Client: A phenylalanine in a loop between helices stands out at this site on the heme NO-binding domain-containing protein from Roseomonas gilardii.

The target's sequence is: MIGLIQSVLVDLLHEKGGETLLRDTLVLANLPPDTRFRIDRNYADGEFEHLLEAAIATTGLSRPALIEAYATAFLERAKTLFPGFFSLPGGARGFLRRQAAIHVSIAAGLRSPEERRDVKDKFHIEDGERGDLVVSYQSPSQLCDLYQALAHGAAREFGETLTLTELRCQHRDGGSGCVFRLSFPMMATAHE

The starting binder, an 86-residue minibinder, is: SRQERQILEIAEDILKRLPKMELEDAADLFYESIDEGEIDESDPDNEELALAALIEIIGVAMLDKEGDEGERIAERLIEEFNRRYN

This is the structural model for those sequences.
């Protein structure tokens, strides 16, 4: 898992409860209290899930509430770091379609060929029927709800909505990944 | 910060030029602009933002490429970044 993902959670925790909340969460997750995540490093998926579980415990938020706050914070951070990715054509569909290629660019910042391959192999996007997207996310961690929140958040960044259909649910079906169909009904009109 | 905004503006300018220049030339221009701006590269916030800017330039440039050539160029440019900051 790319260190940007963990760094957003660290920043969110610090924003919610300062250094004390962040330190207590890191310790609960069995991490050094001064842990910093780097954008040029790949980290174990299980480590992020442990950090997320620790954050649920220390913040007292439900998992859905924390995931929604995280998705909002992640998209704000991504717009700050990578405004050029948000300025390309095609609205929300174009942005979401490009996410596999964008992950390849981020993966190039990783130090080992094995880490780069791991990032690329986990996330696949294909064109579906009638302009839909079919998104596959392969991970031993239960992060399918995170993807859903991020996808909806991305659509909101473009003033749009999307319909997300679970074709395969890791939680319900017991598999190692999720498959979603993203449908882009008529873009929300500019009046909106 | 002021310098963080400068880094973002450098990236924005280079992205506007990128359709008309090679990725390696865009990377060279990025580093020249960092030097001309006298950006404090020992500041970890500036270092991380400079890395993010380079990743963005690479990512936009690679969207139209096929095969592994763009990926190999991207890896070489990131290795140069790491040498510069280490």
């Amino acid at each position: 898992m790319i260190g940007l993902i963990q760094s957003v959670l660290v920043d969110l925790l610090h924003e919610k409860g300062g250094e004390t909340l962040l330190r207590d969460t890191l310790v609960l997750a069995n991490l050094p209290p001064d842990t910093r995540f780097r954008i040029d490093r790949n980290y174990a998926d299980g480590e992020f899930e442990h950090l997320l579980e620790a954050a649920i415990a220390t913040t007292g938020l439900s998992r859905p509430a924390l995931i929604e706050a995280y998705a909002t914070a992640f998209l704000e951070r991504a717009k700050t770091l990578f405004p050029g990715f948000f300025s390309l054509p095609g609205g929300a569909r174009g942005f979401l379609r490009r996410q596999a290629a964008i992950h390849v660019s981020i993966a190039a910042g990783l130090r080992s060929p094995e880490e780069r391959r791991d990032v690329k192999d986990k996330f696949h996007i294909e064109d579906g029927e009638r302009g839909d997207l079919v998104v596959s996310y392969q991970s031993p961690s239960q992060l399918c709800d995170l993807y859903q929140a991020l996808a909806h958040g991305a659509a909101r960044e473009f003033g749009e909505t999307l319909t997300l259909t679970e074709l395969r649910c890791q939680h319900r079906d017991g598999g190692s990944g999720c498959v979603f169909r993203l449908s882009f009904p008529m873009m929300a009109t500019a009046h909106e | 910060s002021r310098q963080e905004r400068q880094i973002l503006e450098i990236a924005e300018d280079i992205l506007k030029r990128l359709p008309k220049m090679e990725l390696e030339d865009a990377a060279d221009l990025f580093y020249e602009s960092i030097d001309e701006g006298e950006i404090d590269e020992s500041d970890p916030d500036n270092e991380e933002l400079a890395l993010a800017a380079l990743i963005e330039i690479i990512g936009v440039a690679m969207l139209d490429k096929e095969g592994d050539e763009g990926e190999r160029i991207a890896e070489r440019l990131i290795e140069e970044f790491n040498r510069r900051y280490n």

How do they meet?

Consultant: That residue is the target's Phe82, and Ala52, Ile55 and Glu56 on the binder's third helix gather against it. Glu56 also hydrogen-bonds to the backbone of target Gly84. Binder Glu47 and Glu71 form salt bridges with target Arg38 and Lys120, respectively. The structures here are computed rather than measured, as is every verdict on whether a change helps, harms or spares binding.

Client: What happens with Leu15 to Gly, in the binder's first helix?

Consultant: It is predicted to diminish binding. Leu15 only grazes target Gly84, and glycine keeps no lasting contact. So small a loss may not be the whole explanation, since glycine also tends to destabilize helices.

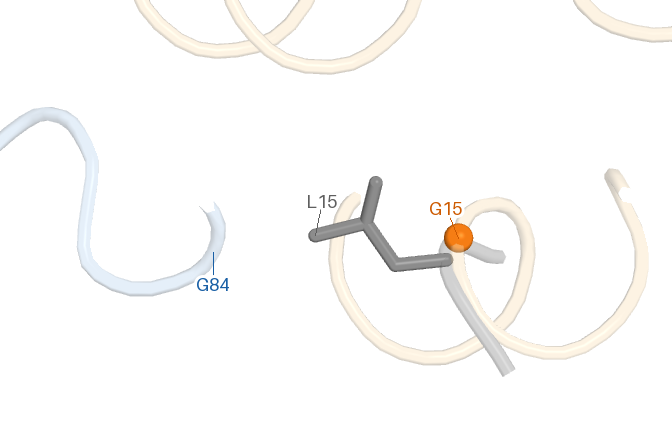
Leu15 to Gly near target Gly84, with the old side chain in gray, the new residue in orange and the target in blue. Here and below, any dashes link polar atoms that lie close in one sampled model; the text follows the consensus of the predictions, so the two can differ.

Client: And Leu15 to Gln, with Asn82 to Val in the binder's fourth helix?

Consultant: This pair, too, is predicted to diminish binding. Gln15 brushes target Gly84 much as leucine does, while Val82 trades a faint contact with target Arg111 for one with Gly109. Binder Glu71 loses its salt bridge to Lys120. Neither substitution can be singled out as the cause.

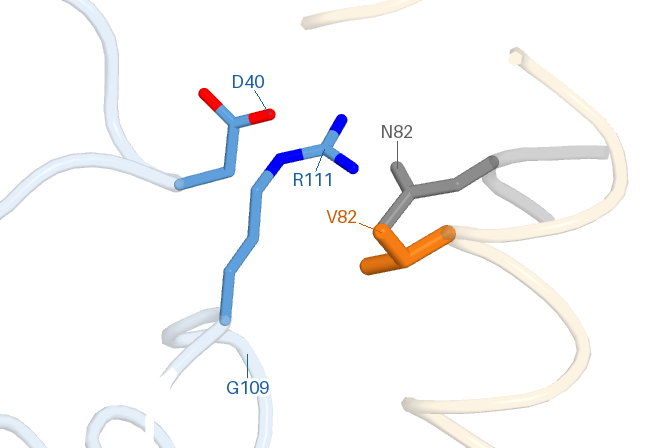
Asn82 to Val, with target Asp40, Gly109 and Arg111.

Client: What about Glu48 to Leu in the third helix, with Glu71 to Gln in the fourth?

Consultant: Together they are predicted to diminish binding sharply. Glu48 rests against target Ile39, whereas leucine only skims Ile39 and Leu81. Neutral Gln71 cannot keep the salt bridge to target Lys120. Both contacts weaken, though their shares of the drop are unclear.

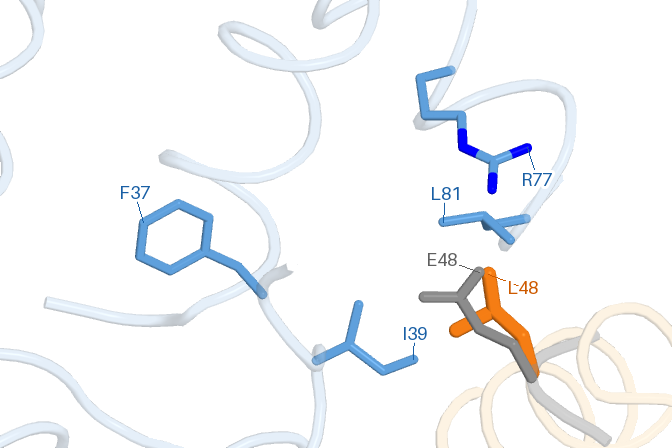
Glu48 to Leu, with target Phe37, Ile39, Arg77 and Leu81.

Client: Suppose the binder takes Glu56 to Gln and, in the fourth helix, Glu75 to Asp.

Consultant: Predicted binding stays about level. Gln56 keeps glutamate's contacts with target Phe82, Pro83 and Gly84, adding a hydrogen bond to the Leu81 backbone. Asp75 drops light contacts with target Ala108 and Arg116, and binder Ile55 and Gly59 lose backbone hydrogen bonds to Ser105. Gains and losses may cancel.

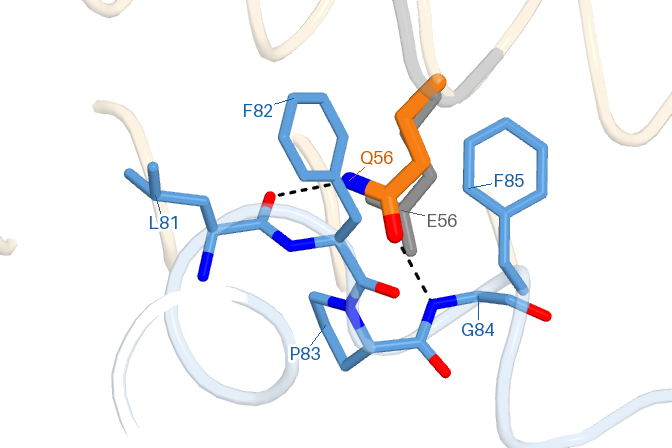
Glu56 to Gln, with the target stretch from Leu81 to Phe85.

Client: How does Glu75 to Leu fare?

Consultant: It is expected to leave binding much as it is. Leucine settles against target Ala108 and Arg116, which glutamate hardly reaches, but binder Glu48 ends up near the like charge of target Asp40. The added packing brings no net benefit, and the starting design remains the current lead.

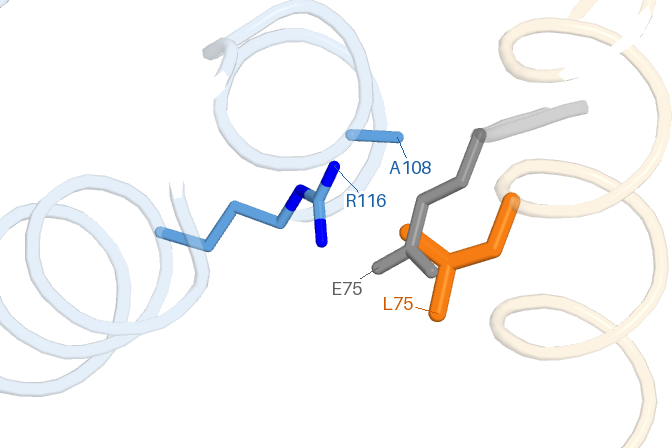
Glu75 to Leu, with target Ala108 and Arg116.

Client: What does Glu56 to Asp do?

Consultant: It is predicted to boost binding, and this variant becomes the current lead. Aspartate gives up target Pro83 but stays against Phe82 and Gly84, and now hydrogen-bonds to the backbone of Phe85 as well as Gly84. Backbone NH groups near the start of a helix are natural partners for a carboxylate, and the shorter side chain probably fits them better. Binder Leu15 also closes onto Gly84, while Val60 lets go of Phe85.

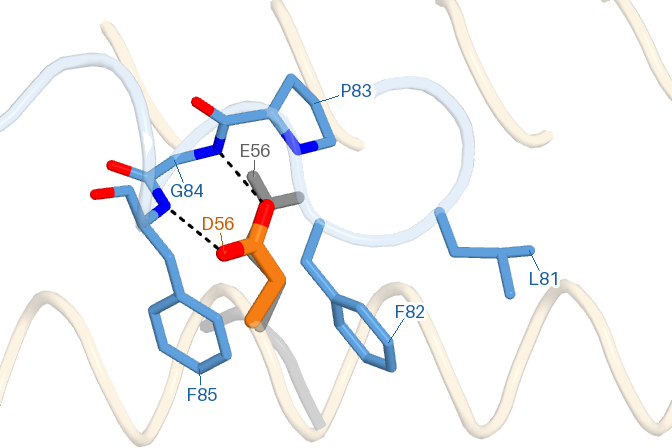
Glu56 to Asp, with target Leu81, Phe82, Pro83, Gly84 and Phe85.

Client: Further along the third helix, what of Gly59 to Leu with Val60 to Lys?

Consultant: They are predicted to diminish binding severely, and the variant has no reliable bound structure. In the current lead, Gly59 lies by target Phe85 and Ser105, and Val60 touches Gly84 and Leu88. Leucine may crowd the space that glycine leaves, or lysine may put a charge on a nonpolar patch, but neither is tested alone.

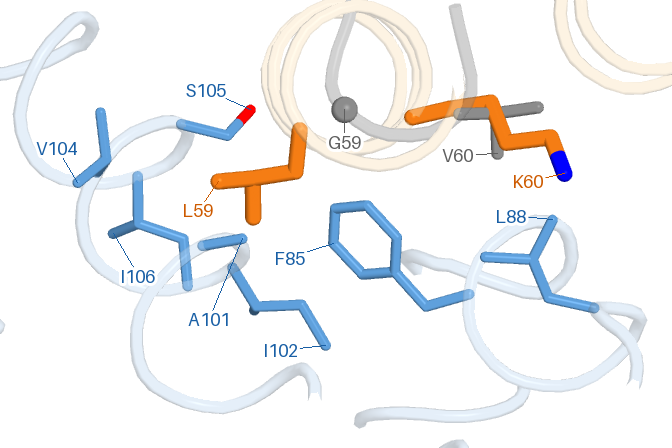
Gly59 to Leu and Val60 to Lys, laid onto the earlier design's pose, with target Phe85, Leu88, Ile102 and Ser105.

Client: And Ile78 to Val, in the fourth helix?

Consultant: Computed binding hardly moves. Isoleucine lies against target Ala108 and Gly109, while valine, a carbon smaller, keeps only Gly109. The Ala108 contact seems dispensable, and the current lead retains isoleucine.

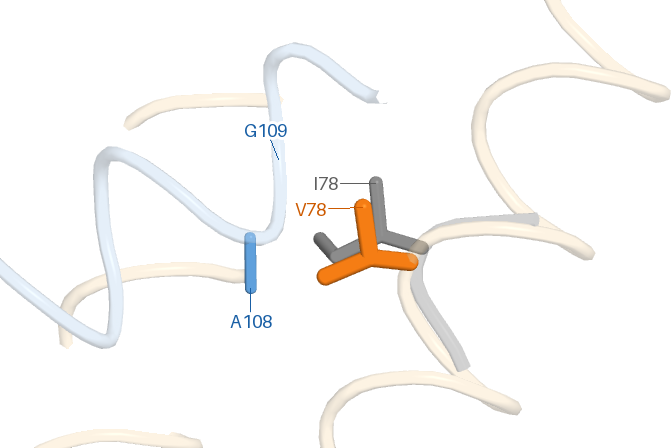
Ile78 to Val, with target Ala108 and Gly109.

Client: What comes of Leu8 to Ile in the first helix, together with Asp56 to Ala?

Consultant: That combination is predicted to diminish binding greatly, leaving the binder's placement uncertain. Leu8 makes only glancing contact with target Thr80, whereas Asp56 hydrogen-bonds to the Gly84 and Phe85 backbone, which alanine's side chain cannot do. That makes position 56 the likelier cause, although Ile8 may contribute.

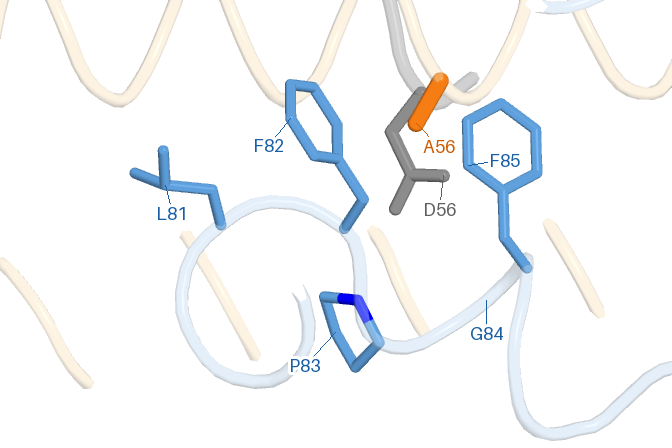
Asp56 to Ala, with target residues Leu81 through Phe85.

Client: In the fourth helix, what about Glu79 to Asp with Asn82 to Tyr?

Consultant: The pair is predicted to boost binding, and both substitutions join Asp56 in the current lead. Neither old residue holds the target steadily. Asp79 now forms a salt bridge with target Arg116. Tyr82 spreads across target Asp40, Gly109, Leu110 and Arg111, hydrogen-bonding to the Gly109 and Arg111 backbone.

Elsewhere, binder Ile55 shifts its packing from Ser105 to Gly109, Ile78 leaves Ala108, and Glu71 loses Lys120. The new contacts apparently outweigh those losses, but this variant cannot divide the credit.

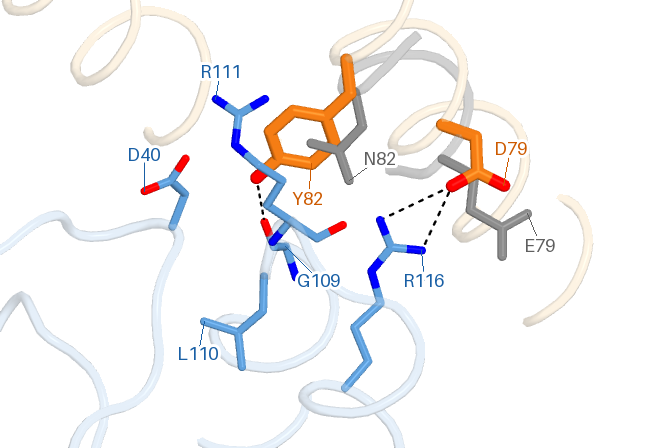
Asn82 to Tyr and Glu79 to Asp, with target Asp40, Gly109, Leu110, Arg111 and Arg116.

Client: What if the binder then takes Tyr82 to Lys?

Consultant: Lysine is predicted to diminish binding. It forms a salt bridge with target Asp40 and keeps the Gly109 hydrogen bond, but lacks the ring's broad packing. Binder Glu47 also loses a salt bridge to target Arg111. Earlier contacts with Ser105, Ala108 and Lys120 return without making up the difference, suggesting that covering this patch matters more than pairing with its charge.

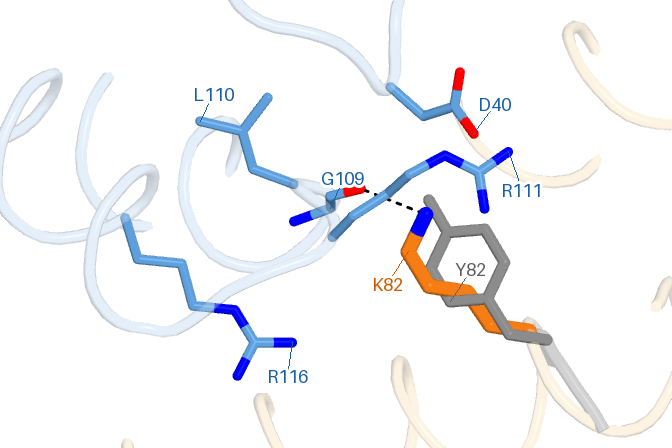
Tyr82 to Lys, with target Asp40, Gly109, Leu110 and Arg111.

Client: How about Glu47 to Gln in the third helix, with Asp56 to Glu?

Consultant: This variant is predicted to diminish binding steeply. Glu47 pairs with target Arg38 and Arg111, despite lying near Asp40, while glutamine holds nothing steadily. Glu56 regains target Pro83 but loses the Phe85 hydrogen bond, and binder Tyr82 loses its own to Arg111. Glutamate has already fared worse than aspartate at 56, so the reversal probably explains part of the drop.

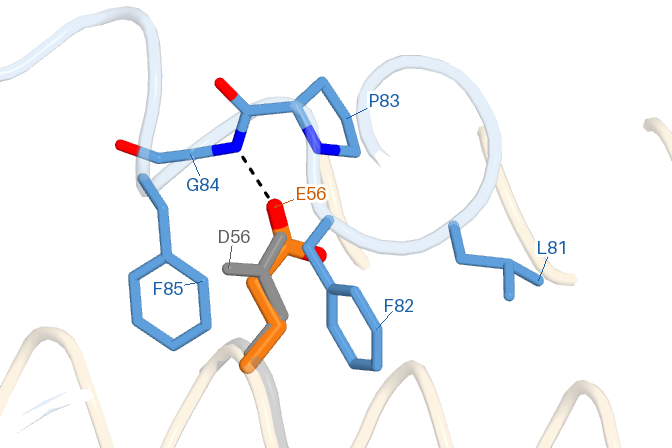
Asp56 to Glu, with the target's Leu81 to Phe85 segment.

Client: And Glu47 to Tyr, on its own?

Consultant: No real change in binding is predicted. Tyrosine replaces the salt bridges with a hydrogen bond to target Arg111 and removes the like-charge pairing with Asp40. Binder Glu48 and Tyr82 lose hydrogen bonds to the target backbone, while Val60 regains Phe85 and Glu71 contacts Val104 and Lys120. A negative charge at 47 thus seems optional, though the current lead keeps it.

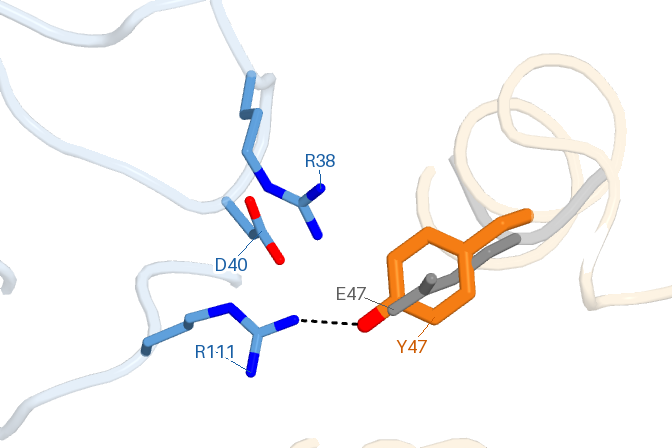
Glu47 to Tyr, with target Arg38, Asp40 and Arg111.

Client: What is the effect of Asp56 to Ser?

Consultant: The substitution is predicted to diminish binding. Serine still touches target Phe82 and hydrogen-bonds to Gly84, but loses the Gly84 packing and the Phe85 hydrogen bond. Binder Glu47 also parts from Arg38. Serine may be too small to fill this spot as aspartate does.

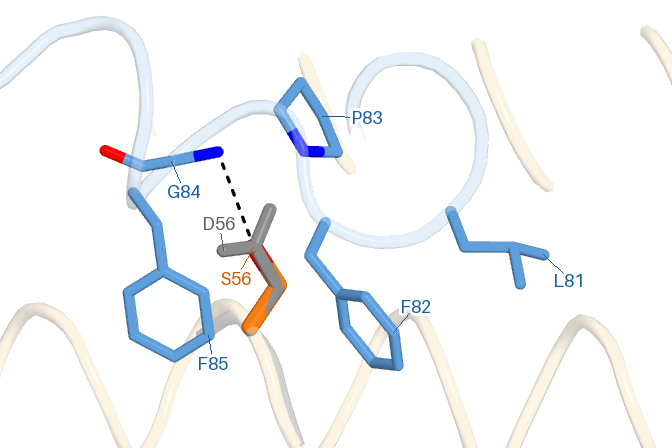
Asp56 to Ser, with target Phe82, Gly84 and Phe85.

Client: Does Leu51 to Ile, in the third helix, make a difference?

Consultant: Predicted binding is essentially unchanged. Leucine lies against target Asp40, isoleucine against neighboring Ile39, and binder Tyr82 loses its hydrogen bond to Arg111. Either nonpolar shape appears acceptable beside this loop.

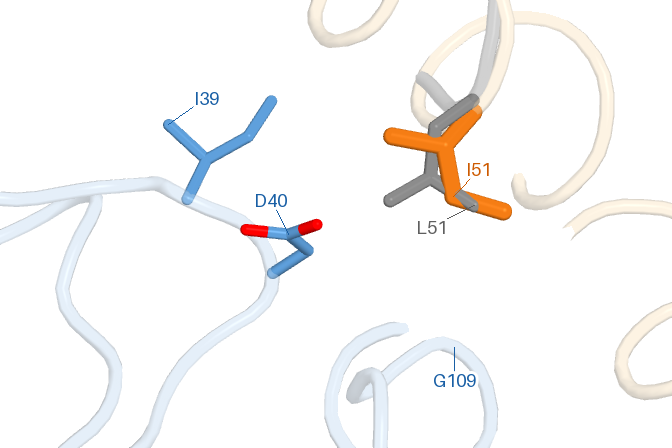
Leu51 to Ile, with target Ile39, Asp40 and Gly109.

Client: What about Asp56 to Asn alongside Tyr82 to Phe?

Consultant: They are predicted to preserve binding. The binder's new phenylalanine covers the same target residues as tyrosine without its hydrogen bonds, suggesting that the ring matters more than the hydroxyl. Asn56 keeps target Phe82 and the Gly84 hydrogen bond, and binder Val60 regains Phe85.

Asparagine's listed contacts match serine's, so they don't explain the different outcomes. Its aspartate-like size may help, and the Phe85 hydrogen bond is apparently not essential in this pairing.

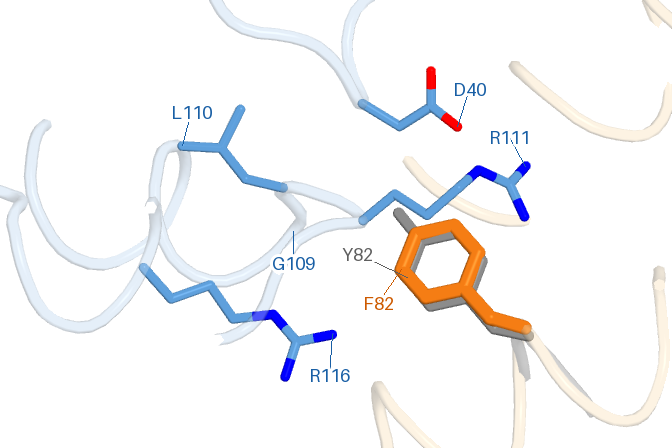
Tyr82 to Phe, with target Asp40, Gly109, Leu110 and Arg111.

Client: And the charge reversal Glu48 to Lys?

Consultant: Binding is expected to hold roughly steady. Lysine still leans on target Ile39, but loses glutamate's hydrogen bond to that backbone and approaches positively charged Arg77. Binder Asp45 and Glu47 lose salt bridges to Arg36 and Arg38, respectively. The contacts don't show why this costs so little.

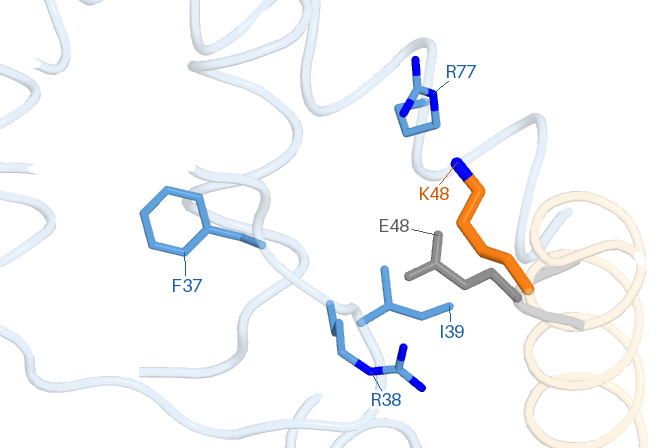
Glu48 to Lys, with target Phe37, Arg38, Ile39 and Arg77.

Client: What happens with Asp79 to Asn?

Consultant: It has little effect on predicted binding. The salt bridge with target Arg116 becomes a hydrogen bond, so a neutral polar partner seems sufficient. The current lead keeps aspartate.

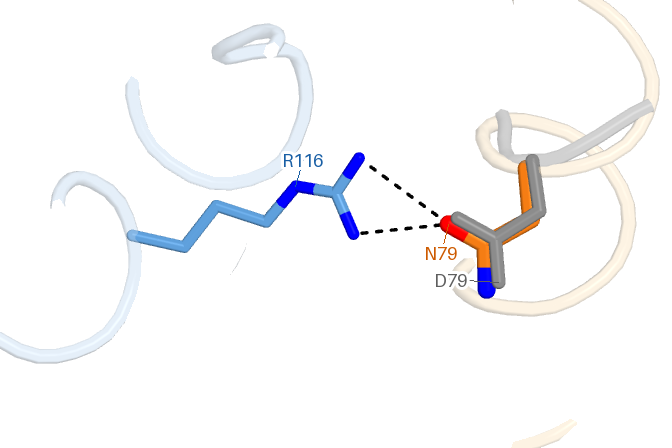
Asp79 to Asn, with target Arg116.

Client: Which design comes out best overall?

Consultant: The one carrying Glu56 to Asp, Glu79 to Asp and Asn82 to Tyr. Together they are predicted to boost binding greatly over the start, with a confidently modelled interface.

Its sequence is: SRQERQILEIAEDILKRLPKMELEDAADLFYESIDEGEIDESDPDNEELALAALIDIIGVAMLDKEGDEGERIAERLIDEFYRRYN

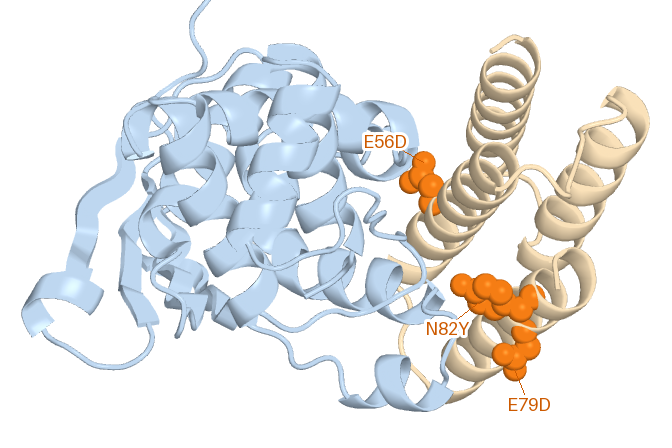
The final complex, with the target pale blue, the binder pale orange and the side chains that differ from the start as orange spheres.

Client: So what does this target want from a binder?

Consultant: The predictions favor a helix laid across target Phe82, with nonpolar residues at binder positions 52, 55, 60 and 63. Binder position 56 wants a short side chain that hydrogen-bonds to the backbone at target Gly84. Aspartate suits it, asparagine is tolerated in the pairing tried, and glutamate and serine do less well. Binder position 82 wants an aromatic ring over target Asp40 and the Gly109 to Arg111 stretch, supported by a polar residue at 79 facing Arg116. Binder positions 47, 48, 51, 75 and 78 each accept some variation.

The predictions argue against glycine at binder position 15 and lysine at 82. They also disfavor Leu59 with Lys60, Ile8 with Ala56, Leu48 with Gln71, Gln47 with Glu56, and Gln15 with Val82, though only as pairs. Overall, a close fit at binder positions 56 and 82 appears to count for more than any single salt bridge.